# Editing a minibinder against a Meiothermus VRR-NUC domain-containing protein

The target was a VRR-NUC domain-containing protein from Meiothermus.

Target sequence: MKESVLQAKLIARCKRAEANIPDFFWVYSYPAGFTLGYQRDESGRAYSPQAMKAKAMGLKRGLPDIIIDLSKGGYRKGWIELKRPGQRPTRGQLEMHDMLRAKGDWVGVADNLEDAWRMVCEYLGAPLDCWKTTELPEVEGWEGVKG

Starting binder: NDDDVDLIIVYPKIRGYKFEIEIEIDEDGRVVGVEVYVSNAEGNLKALEIRRRLLEALKNAKDEEEARKIVEAFRKLR

Predicted complex (target, then binder):
């Protein structure tokens, strides 16, 4: 499973879980290095506002893919680095993980959906089955990742 | 394990029910995975029947183009 597909599936599960546990609202990503497709405006023109905004806002290299933007269990924030199965973080990513931990953050590394999901649930104190929701988000159009 | 799939996620409303459909497309453009979630599915036999029909139709789709057409056809059900 590509990292982008893993990330999209994790975020979709978090969106489903949010109806049961509102804290999942604070599990999100920023558009660093992703290959997500275009959105369309009212005229049908394709664009990627997240990529443009992230560049303008000073996105830093080496940050983990997923932010858990809540203080829990004595940690300031949580982060999850997503990898292809069996792949390890780069040296630059490991150095960033050390810097984040030194600031009081929690950092996890996952190479599959269920491990990543377990880490998010453990950080938030949420049951593993909380994604079985009765309410789905409102989303327009198609969302996708292409390799 | 083939990690070279594309993922498409769509959120159609079908007969008033909100759905999330995840479709995996391989390197050859073939549909190789389908997951379907629906709002208020627990105890709702009508929503679950639509989910079952979506899964059946989409697992038989040959490629991304056919899968997209199937979803649009379901969106138009009365």
């Amino acid at each position: 499973m590509k990292e982008s597909v893993l990330q999209a599936k994790l975020i979709a599960r978090c969106k489903r879980a949010e109806a049961n546990i509102p804290d999942f609202f604070w599990v999100y990503s920023y558009p660093a290095g992703f290959t997500l497709g275009y959105q369309r405006d009212e005229s049908g023109r394709a664009y990627s506002p997240q990529a443009m905004k992230a560049k303008a806002m000073g996105l830093k290299r080496g940050l983990p893919d997923i932010i858990i933007d809540l203080s829990k269990g004595g940690y300031r924030k949580g982060w999850i680095e997503l990898k292809r199965p069996g792949q390890r973080p780069t040296r630059g990513q490991l150095e960033m993980h050390d810097m984040l931990r030194a600031k009081g953050d929690w950092v996890g590394v996952a190479d599959n959906l269920e491990d990543a999901w377990r880490m998010v649930c453990e950080y938030l104190g949420a049951p593993l089955d909380c994604w079985k929701t009765t309410e789905l988000p409102e989303v327009e159009g198609w969302e996708g990742v292409k390799g | 394990n083939d990690d070279d799939v594309d993922l498409i996620i769509v959120y159609p409303k079908i007969r008033g029910y909100k759905f999330e459909i995840e479709i995996e497309i391989d390197e050859d453009g073939r549909v190789v995975g389908v997951e379907v979630y629906v709002s208020n599915a627990e105890g709702n036999l009508k929503a679950l029947e639509i989910r079952r029909r979506l899964l059946e139709a989409l697992k038989n789709a040959k490629d991304e183009e056919e899968a997209r057409k199937i979803v649009e056809a379901f969106r138009k059900l009365r």

All structures and binding effects here were predicted by computation, not measured.

## 1. Val5 to Thr, Glu22 to Gln

These binder edits were predicted to strengthen binding, and the mutant became the baseline. Thr5 kept the loop's backbone hydrogen bond to target Lys2. On the second strand, Gln22 traded salt bridges with target Lys9 and Arg16 for a hydrogen bond to Lys9. Some contacts elsewhere also disappeared, including binder Val71's with target Trp142, so the contacts did not explain the gain.

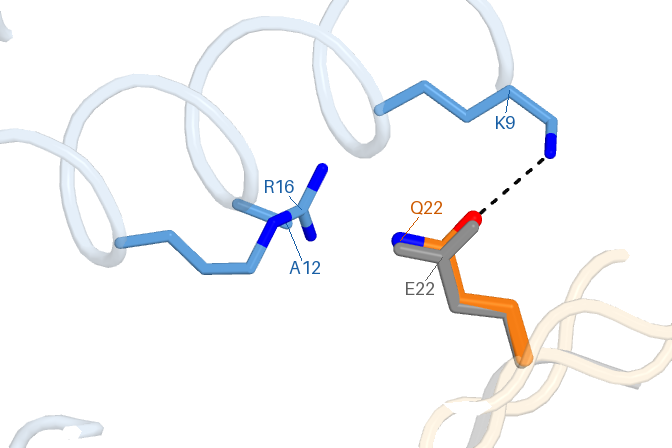
Glu22 to Gln near target Lys9, Ala12 and Arg16, with the old side chain gray, the new one orange and target residues blue. In every panel, a dashed line is a polar contact in that particular model; some don't hold up in repeat predictions, and the text doesn't count them.

## 2. Asp6 to Leu, Asn40 to Glu

The pair was predicted to be very harmful, and no reliable binding arrangement emerged. Asp6, on the first strand, had formed a salt bridge with target Lys2 and a hydrogen bond to the target's Gly147 backbone. Leucine's side chain could supply neither. Glu40 may also have brought an unwelcome negative charge near target Glu135.

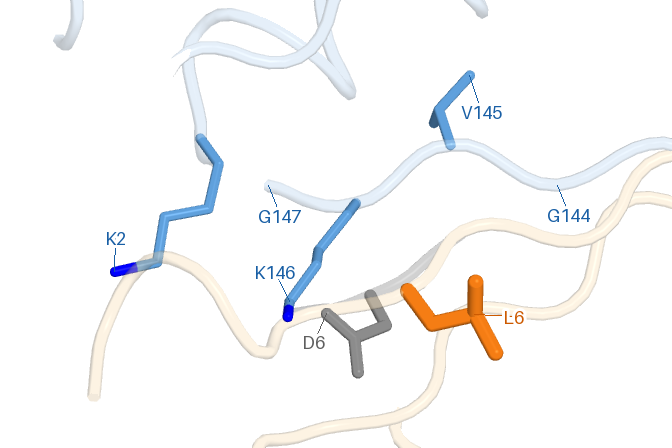
Asp6 to Leu beside target Lys2, Lys146 and Gly147.

## 3. Leu7 to Ala, Ile9 to Val

Predicted binding weakened sharply, leaving the binder's placement uncertain. These first-strand residues had made backbone hydrogen bonds with target Val145 and Glu143, respectively, and Leu7 had rested against Val5 and Lys9 of a target helix. Smaller side chains probably left this seam underfilled.

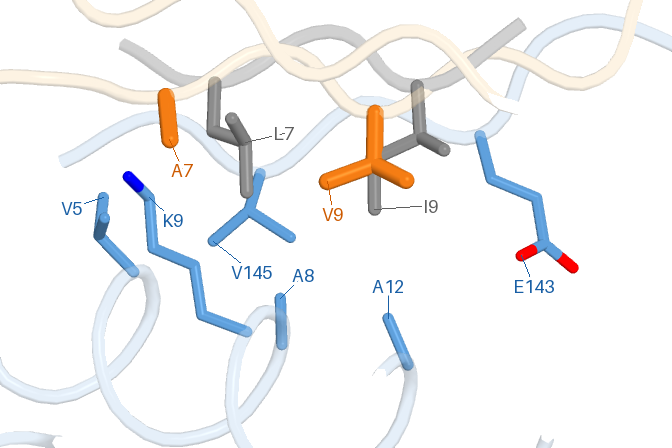
Leu7 to Ala and Ile9 to Val near target Val5, Lys9, Glu143 and Val145.

## 4. Tyr37 to Trp, Asn40 to Gln

This mutant was predicted to weaken binding. Tyr37, on the third strand, had lain against target Arg16 and Trp131, but tryptophan kept only Arg16, perhaps because its larger ring fitted differently. Gln40 gained hydrogen bonds to target Glu135 and the Thr134 backbone, yet the pair still fell short.

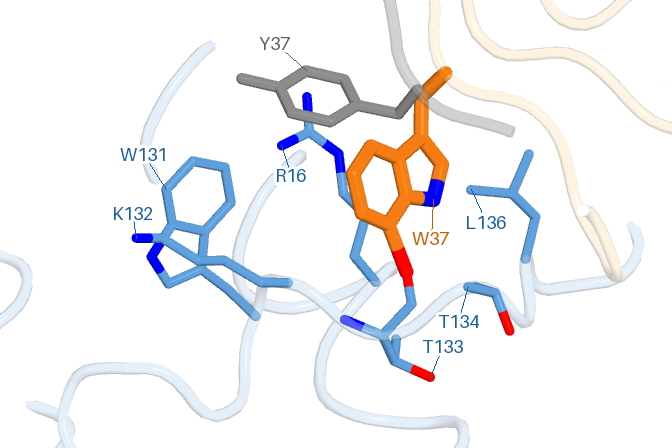
Tyr37 to Trp near target Arg16 and Trp131.

## 5. Leu7 to Glu, Tyr11 to Phe

Together these were predicted to be severely harmful, with no dependable model of the complex. Glu7 put a charge where leucine had covered target Val5 and Lys9, and burying a carboxylate is usually costly. That seemed a likelier cause than removing the hydroxyl from Tyr11, which had contacted target Val139 and Glu143.

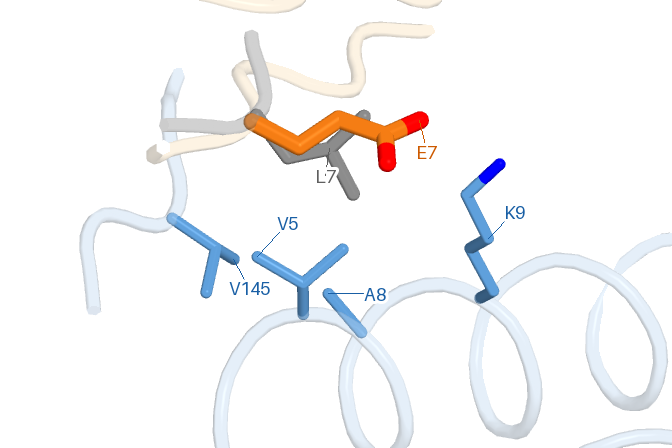
Leu7 to Glu among target Val5, Ala8, Lys9 and Val145.

## 6. Asp6 to Trp, Ile9 to His

The prediction was much weaker binding, and the binder could not be placed with confidence. Like leucine earlier, tryptophan removed the charge that had paired with target Lys2. Histidine added a polar ring where the binder's backbone met target Glu143. Either could have disturbed the strand pairing.

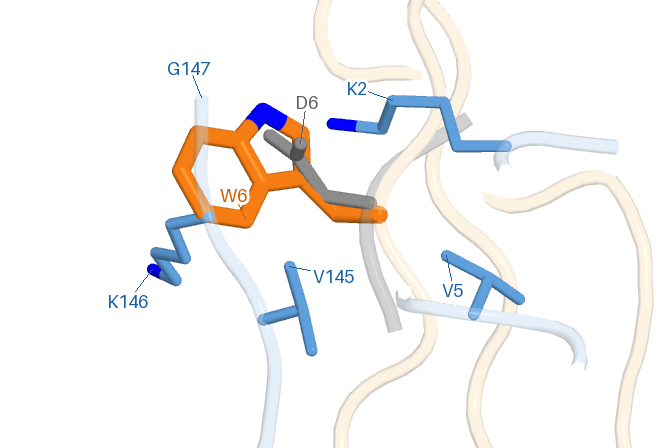
Asp6 to Trp, overlaid on the baseline complex near target Lys2, Lys146 and Gly147.

## 7. Glu24 to Asp, Ser39 to Leu

These edits were predicted to be harmful. The shorter Asp24 retained the salt bridge to target Lys9. In the loop after the third strand, Ser39 had hydrogen-bonded to the target's Leu136 backbone, whereas Leu39 met target Arg16 instead. The binder shifted, and its Leu7 lost the backbone bond with target Val145, suggesting that a poor local fit had spread.

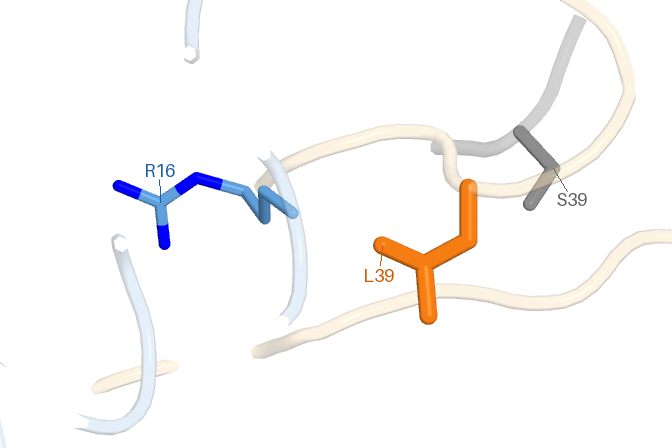
Ser39 to Leu near target Arg16, with the baseline binder overlaid on the mutant.

## 8. Tyr11 to Phe, Lys18 to Arg

Binding was predicted to weaken despite the conservative substitutions. Phe11 kept tyrosine's contacts and added a backbone bond with target Gly141. Lys18, on the second strand, had formed salt bridges with target Glu135 and Glu138 and a hydrogen bond to the Leu136 backbone. Arginine merely leaned against Leu136 and Glu138, suggesting that shape mattered as well as charge.

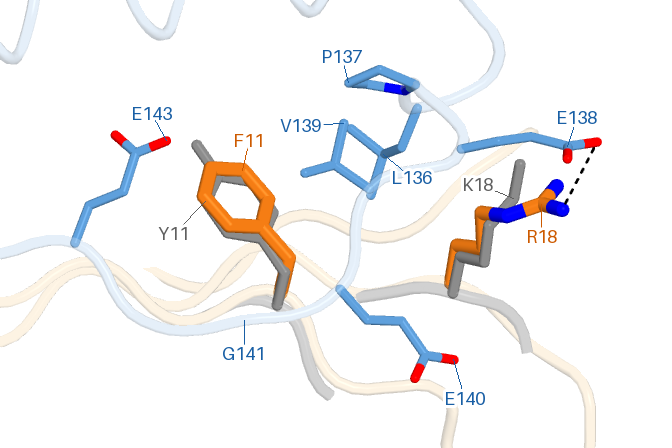
Lys18 to Arg and Tyr11 to Phe along target Leu136 to Gly141.

## 9. Tyr37 to Phe, Ser39 to Asn

The combination was predicted to be harmful. Phe37 still touched target Arg16 and Trp131, while Asn39 moved serine's hydrogen bond from the backbone of target Leu136 to that of Thr134. The original bond may have suited the loop better, though the missing tyrosine hydroxyl could also have mattered.

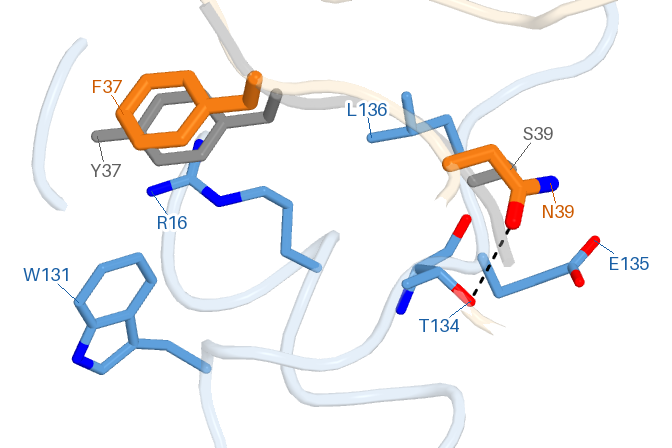
Ser39 to Asn and Tyr37 to Phe near target Arg16, Trp131, Thr134 and Leu136.

## 10. Phe19 to Leu, Ser39 to Tyr

A large loss of binding was predicted. Phe19 had only grazed target Leu136, and leucine made no lasting contact. Tyr39 gave up serine's hydrogen bond and lay against target Arg16. Binder Lys18 lost its bonds to target Glu135 and Leu136, and binder Glu20 left Leu136, so the bulky ring may have pushed the target loop away.

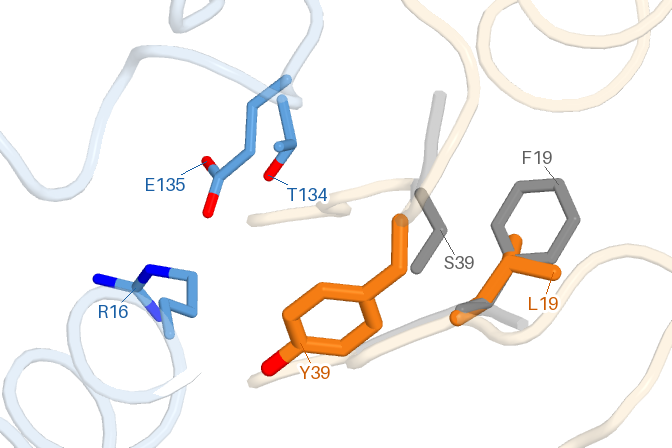
Ser39 to Tyr and Phe19 to Leu near target Arg16, Thr134 and Glu135, with the baseline binder overlaid on the mutant.

## 11. Val10 to His, Lys18 to Leu

This pair was predicted to weaken binding. His10 stayed against target Trp142 and added a hydrogen bond to it. Leu18 touched target Leu136 but, like arginine, lost lysine's salt bridges and hydrogen bond, which plausibly outweighed the new bond.

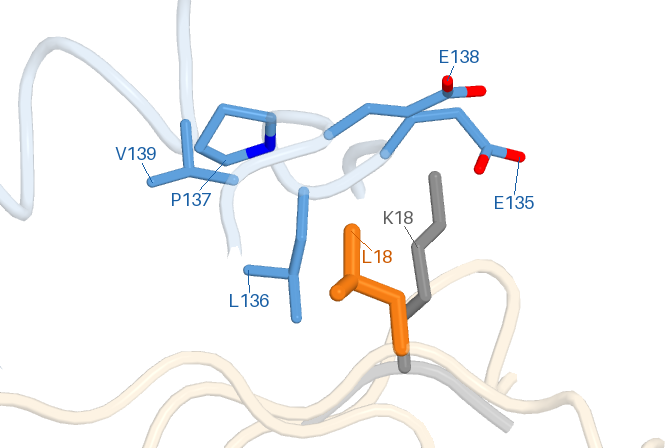
Lys18 to Leu near target Glu135, Leu136 and Glu138.

## 12. Val10 to Ala, Val71 to Ile

The edits were predicted to be helpful and were carried into the baseline. Ala10 still touched target Trp142, and the longer Ile71 reached it from the second helix, where valine had lacked a steady contact. Binder Tyr11 gained contact with target Glu140 and a backbone bond with Gly141. Trimming one side chain while extending the other may have seated the tryptophan better.

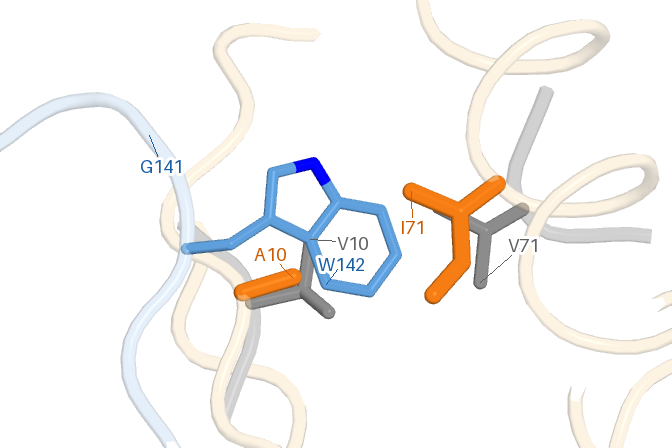
Val10 to Ala and Val71 to Ile around target Gly141 and Trp142.

## 13. Pro12 to Ile, Leu45 to Pro

Predicted binding strengthened, and this mutant became the baseline. Ile12 only brushed target Glu140, and position 45, in the first helix, had no regular target contact before or after. The contacts explained little. Replacing proline may have steadied the first strand, since isoleucine favors strands and restores a backbone NH.

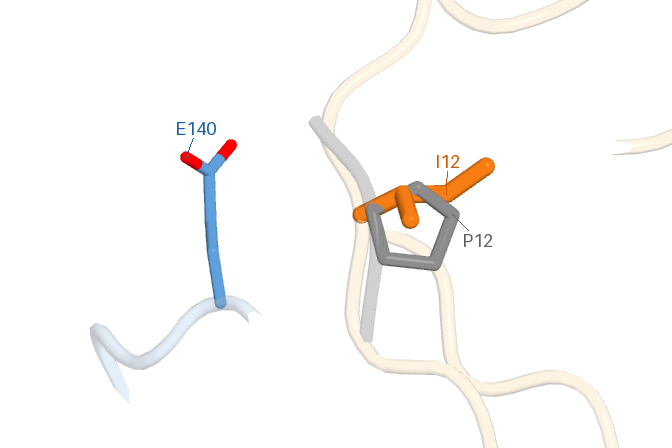
Pro12 to Ile near target Glu140.

## 14. Ile14 to Val, Gly29 to Asp

These edits were predicted to be harmless but offered no clear gain, so the baseline stayed. Neither the strand position 14 nor the loop position 29 engaged the target, before or after.

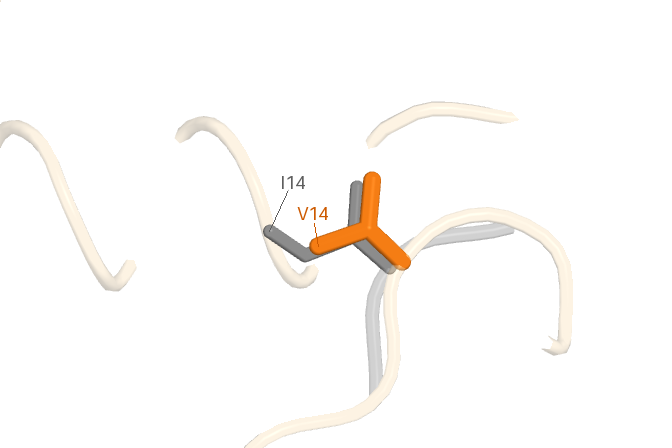
Ile14 to Val, with no target residue near enough to draw.

## 15. Tyr37 to Lys, Glu64 to Asp

The mutant was predicted to be very harmful and gave no trustworthy complex. Lys37 replaced the ring against target Arg16 and Trp131 with a positive charge that the arginine could repel. On the second helix, Asp64 may have been too short to keep glutamate's salt bridge with target Lys146.

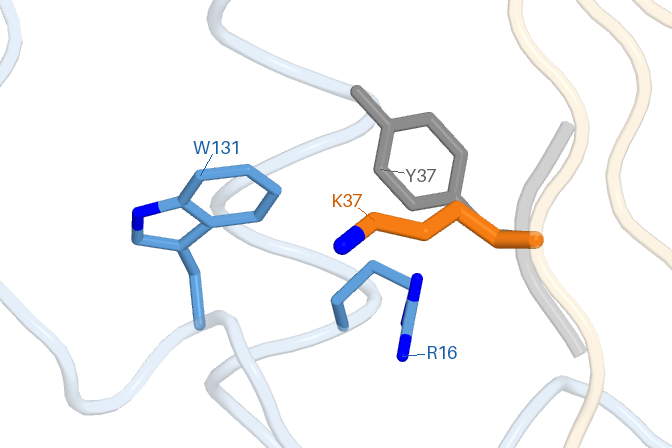
Tyr37 to Lys near target Arg16 and Trp131.

## 16. Leu7 to Asn, Glu20 to Asp

Binding was predicted to weaken greatly, with the binder's position unresolved. Asparagine, like alanine and glutamate, lacked leucine's hydrophobic bulk against the target helix. On the second strand, Glu20 had touched target Leu136 and formed a salt bridge with Arg16, a reach that aspartate may not have matched.

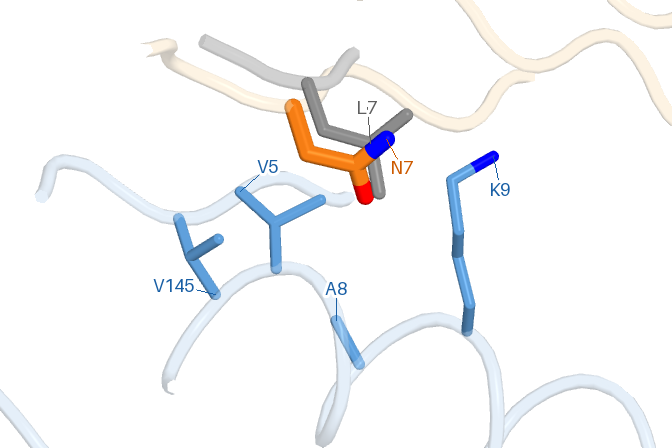
Leu7 to Asn among target Val5, Ala8, Lys9 and Val145.

## 17. Glu20 to Arg, Glu42 to Gln

These were predicted to be highly harmful, and no convincing arrangement was found. Arg20 reversed the charge facing target Arg16, probably turning attraction into repulsion. The loop residue Glu42 had only skimmed target Thr133, making it the less likely cause.

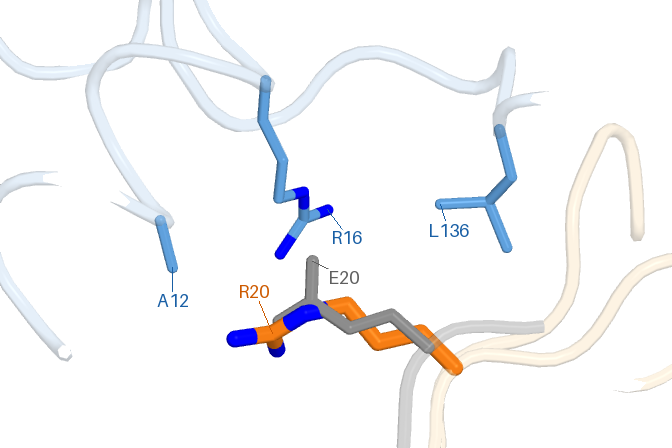
Glu20 to Arg near target Ala12, Arg16 and Leu136.

## 18. Ile8 to Asn, Ile9 to Asn

Predicted binding fell steeply, and the complex could not be modelled reliably. Ile8 had pressed against target Trp142, and Ile9 had paired with the target's Glu143 backbone. Asparagine is polar and less suited to strands, so both packing and pairing may have suffered.

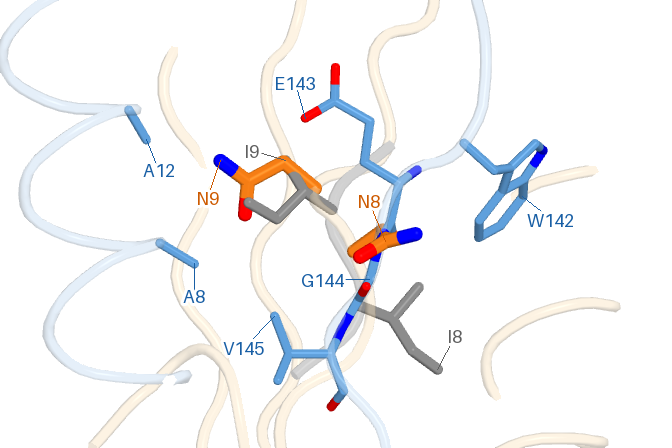
Ile8 to Asn and Ile9 to Asn, overlaid on the baseline complex near target Trp142 and Glu143.

## 19. Asn40 to Arg, Glu64 to Leu

The pair was predicted to weaken binding greatly. Arg40 turned a hydrogen bond with target Glu135 into a salt bridge and added a backbone bond with Thr134. However, Leu64 lost the salt bridge to target Lys146, and binder Thr5 and Asp6 lost their bonds to target Lys2. Losses around these lysines probably outweighed the gains.

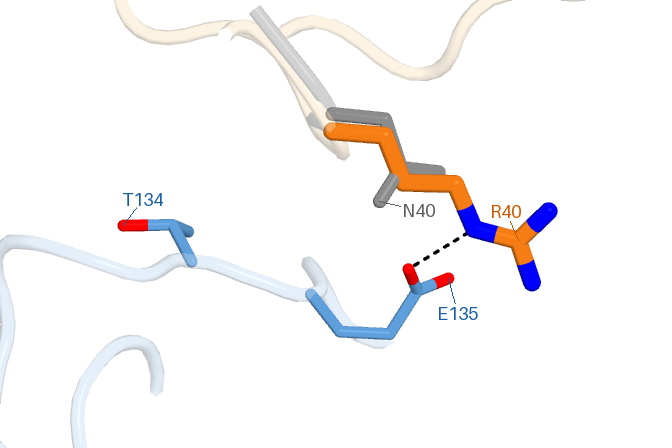
Asn40 to Arg near target Thr134 and Glu135.

## What the predictions favored

The best design was mutant 13, with a confidently modelled interface and much stronger predicted binding than the start. It carried Thr5, Ala10, Ile12, Gln22, Pro45 and Ile71.

Final binder: NDDDTDLIIAYIKIRGYKFEIQIEIDEDGRVVGVEVYVSNAEGNPKALEIRRRLLEALKNAKDEEEARKIIEAFRKLR

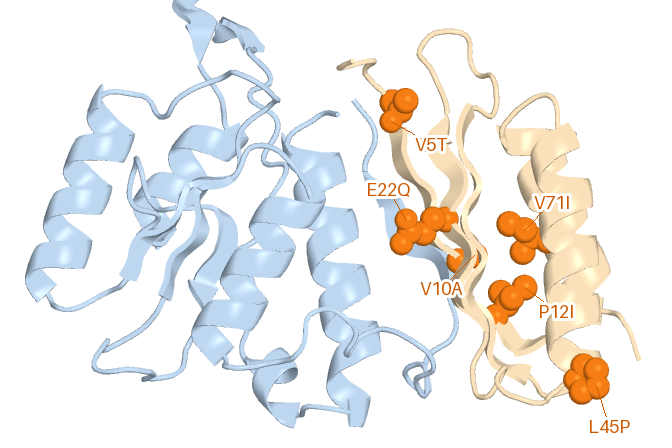
The final complex, with the target pale blue, the binder pale orange and side chains changed from the start as orange spheres.

Because edits came in pairs, individual preferences remained inferences. The predictions favored a binder strand paired with target Gly141, Glu143 and Val145, with hydrophobic Leu7 against the target helix and Ile9 preserved. Target Trp142 suited a nonpolar surround of binder Ile8, a small Ala10 and Ile71.

Around that core, the predictions favored acidic binder residues at 6, 20 and 64, facing target Lys2, Arg16 and Lys146, respectively, although position 22 tolerated neutral glutamine. They also favored binder Lys18 for target Glu135 and Glu138, Tyr37 against target Arg16 and Trp131, and a small Ser39 bonding to the target's Leu136 backbone.

The changes to avoid were smaller or polar side chains at binder positions 7 to 9, bulk at 39, positive charge facing target Arg16, and new contacts gained at the cost of the salt bridges made by binder Asp6, Lys18 or Glu64.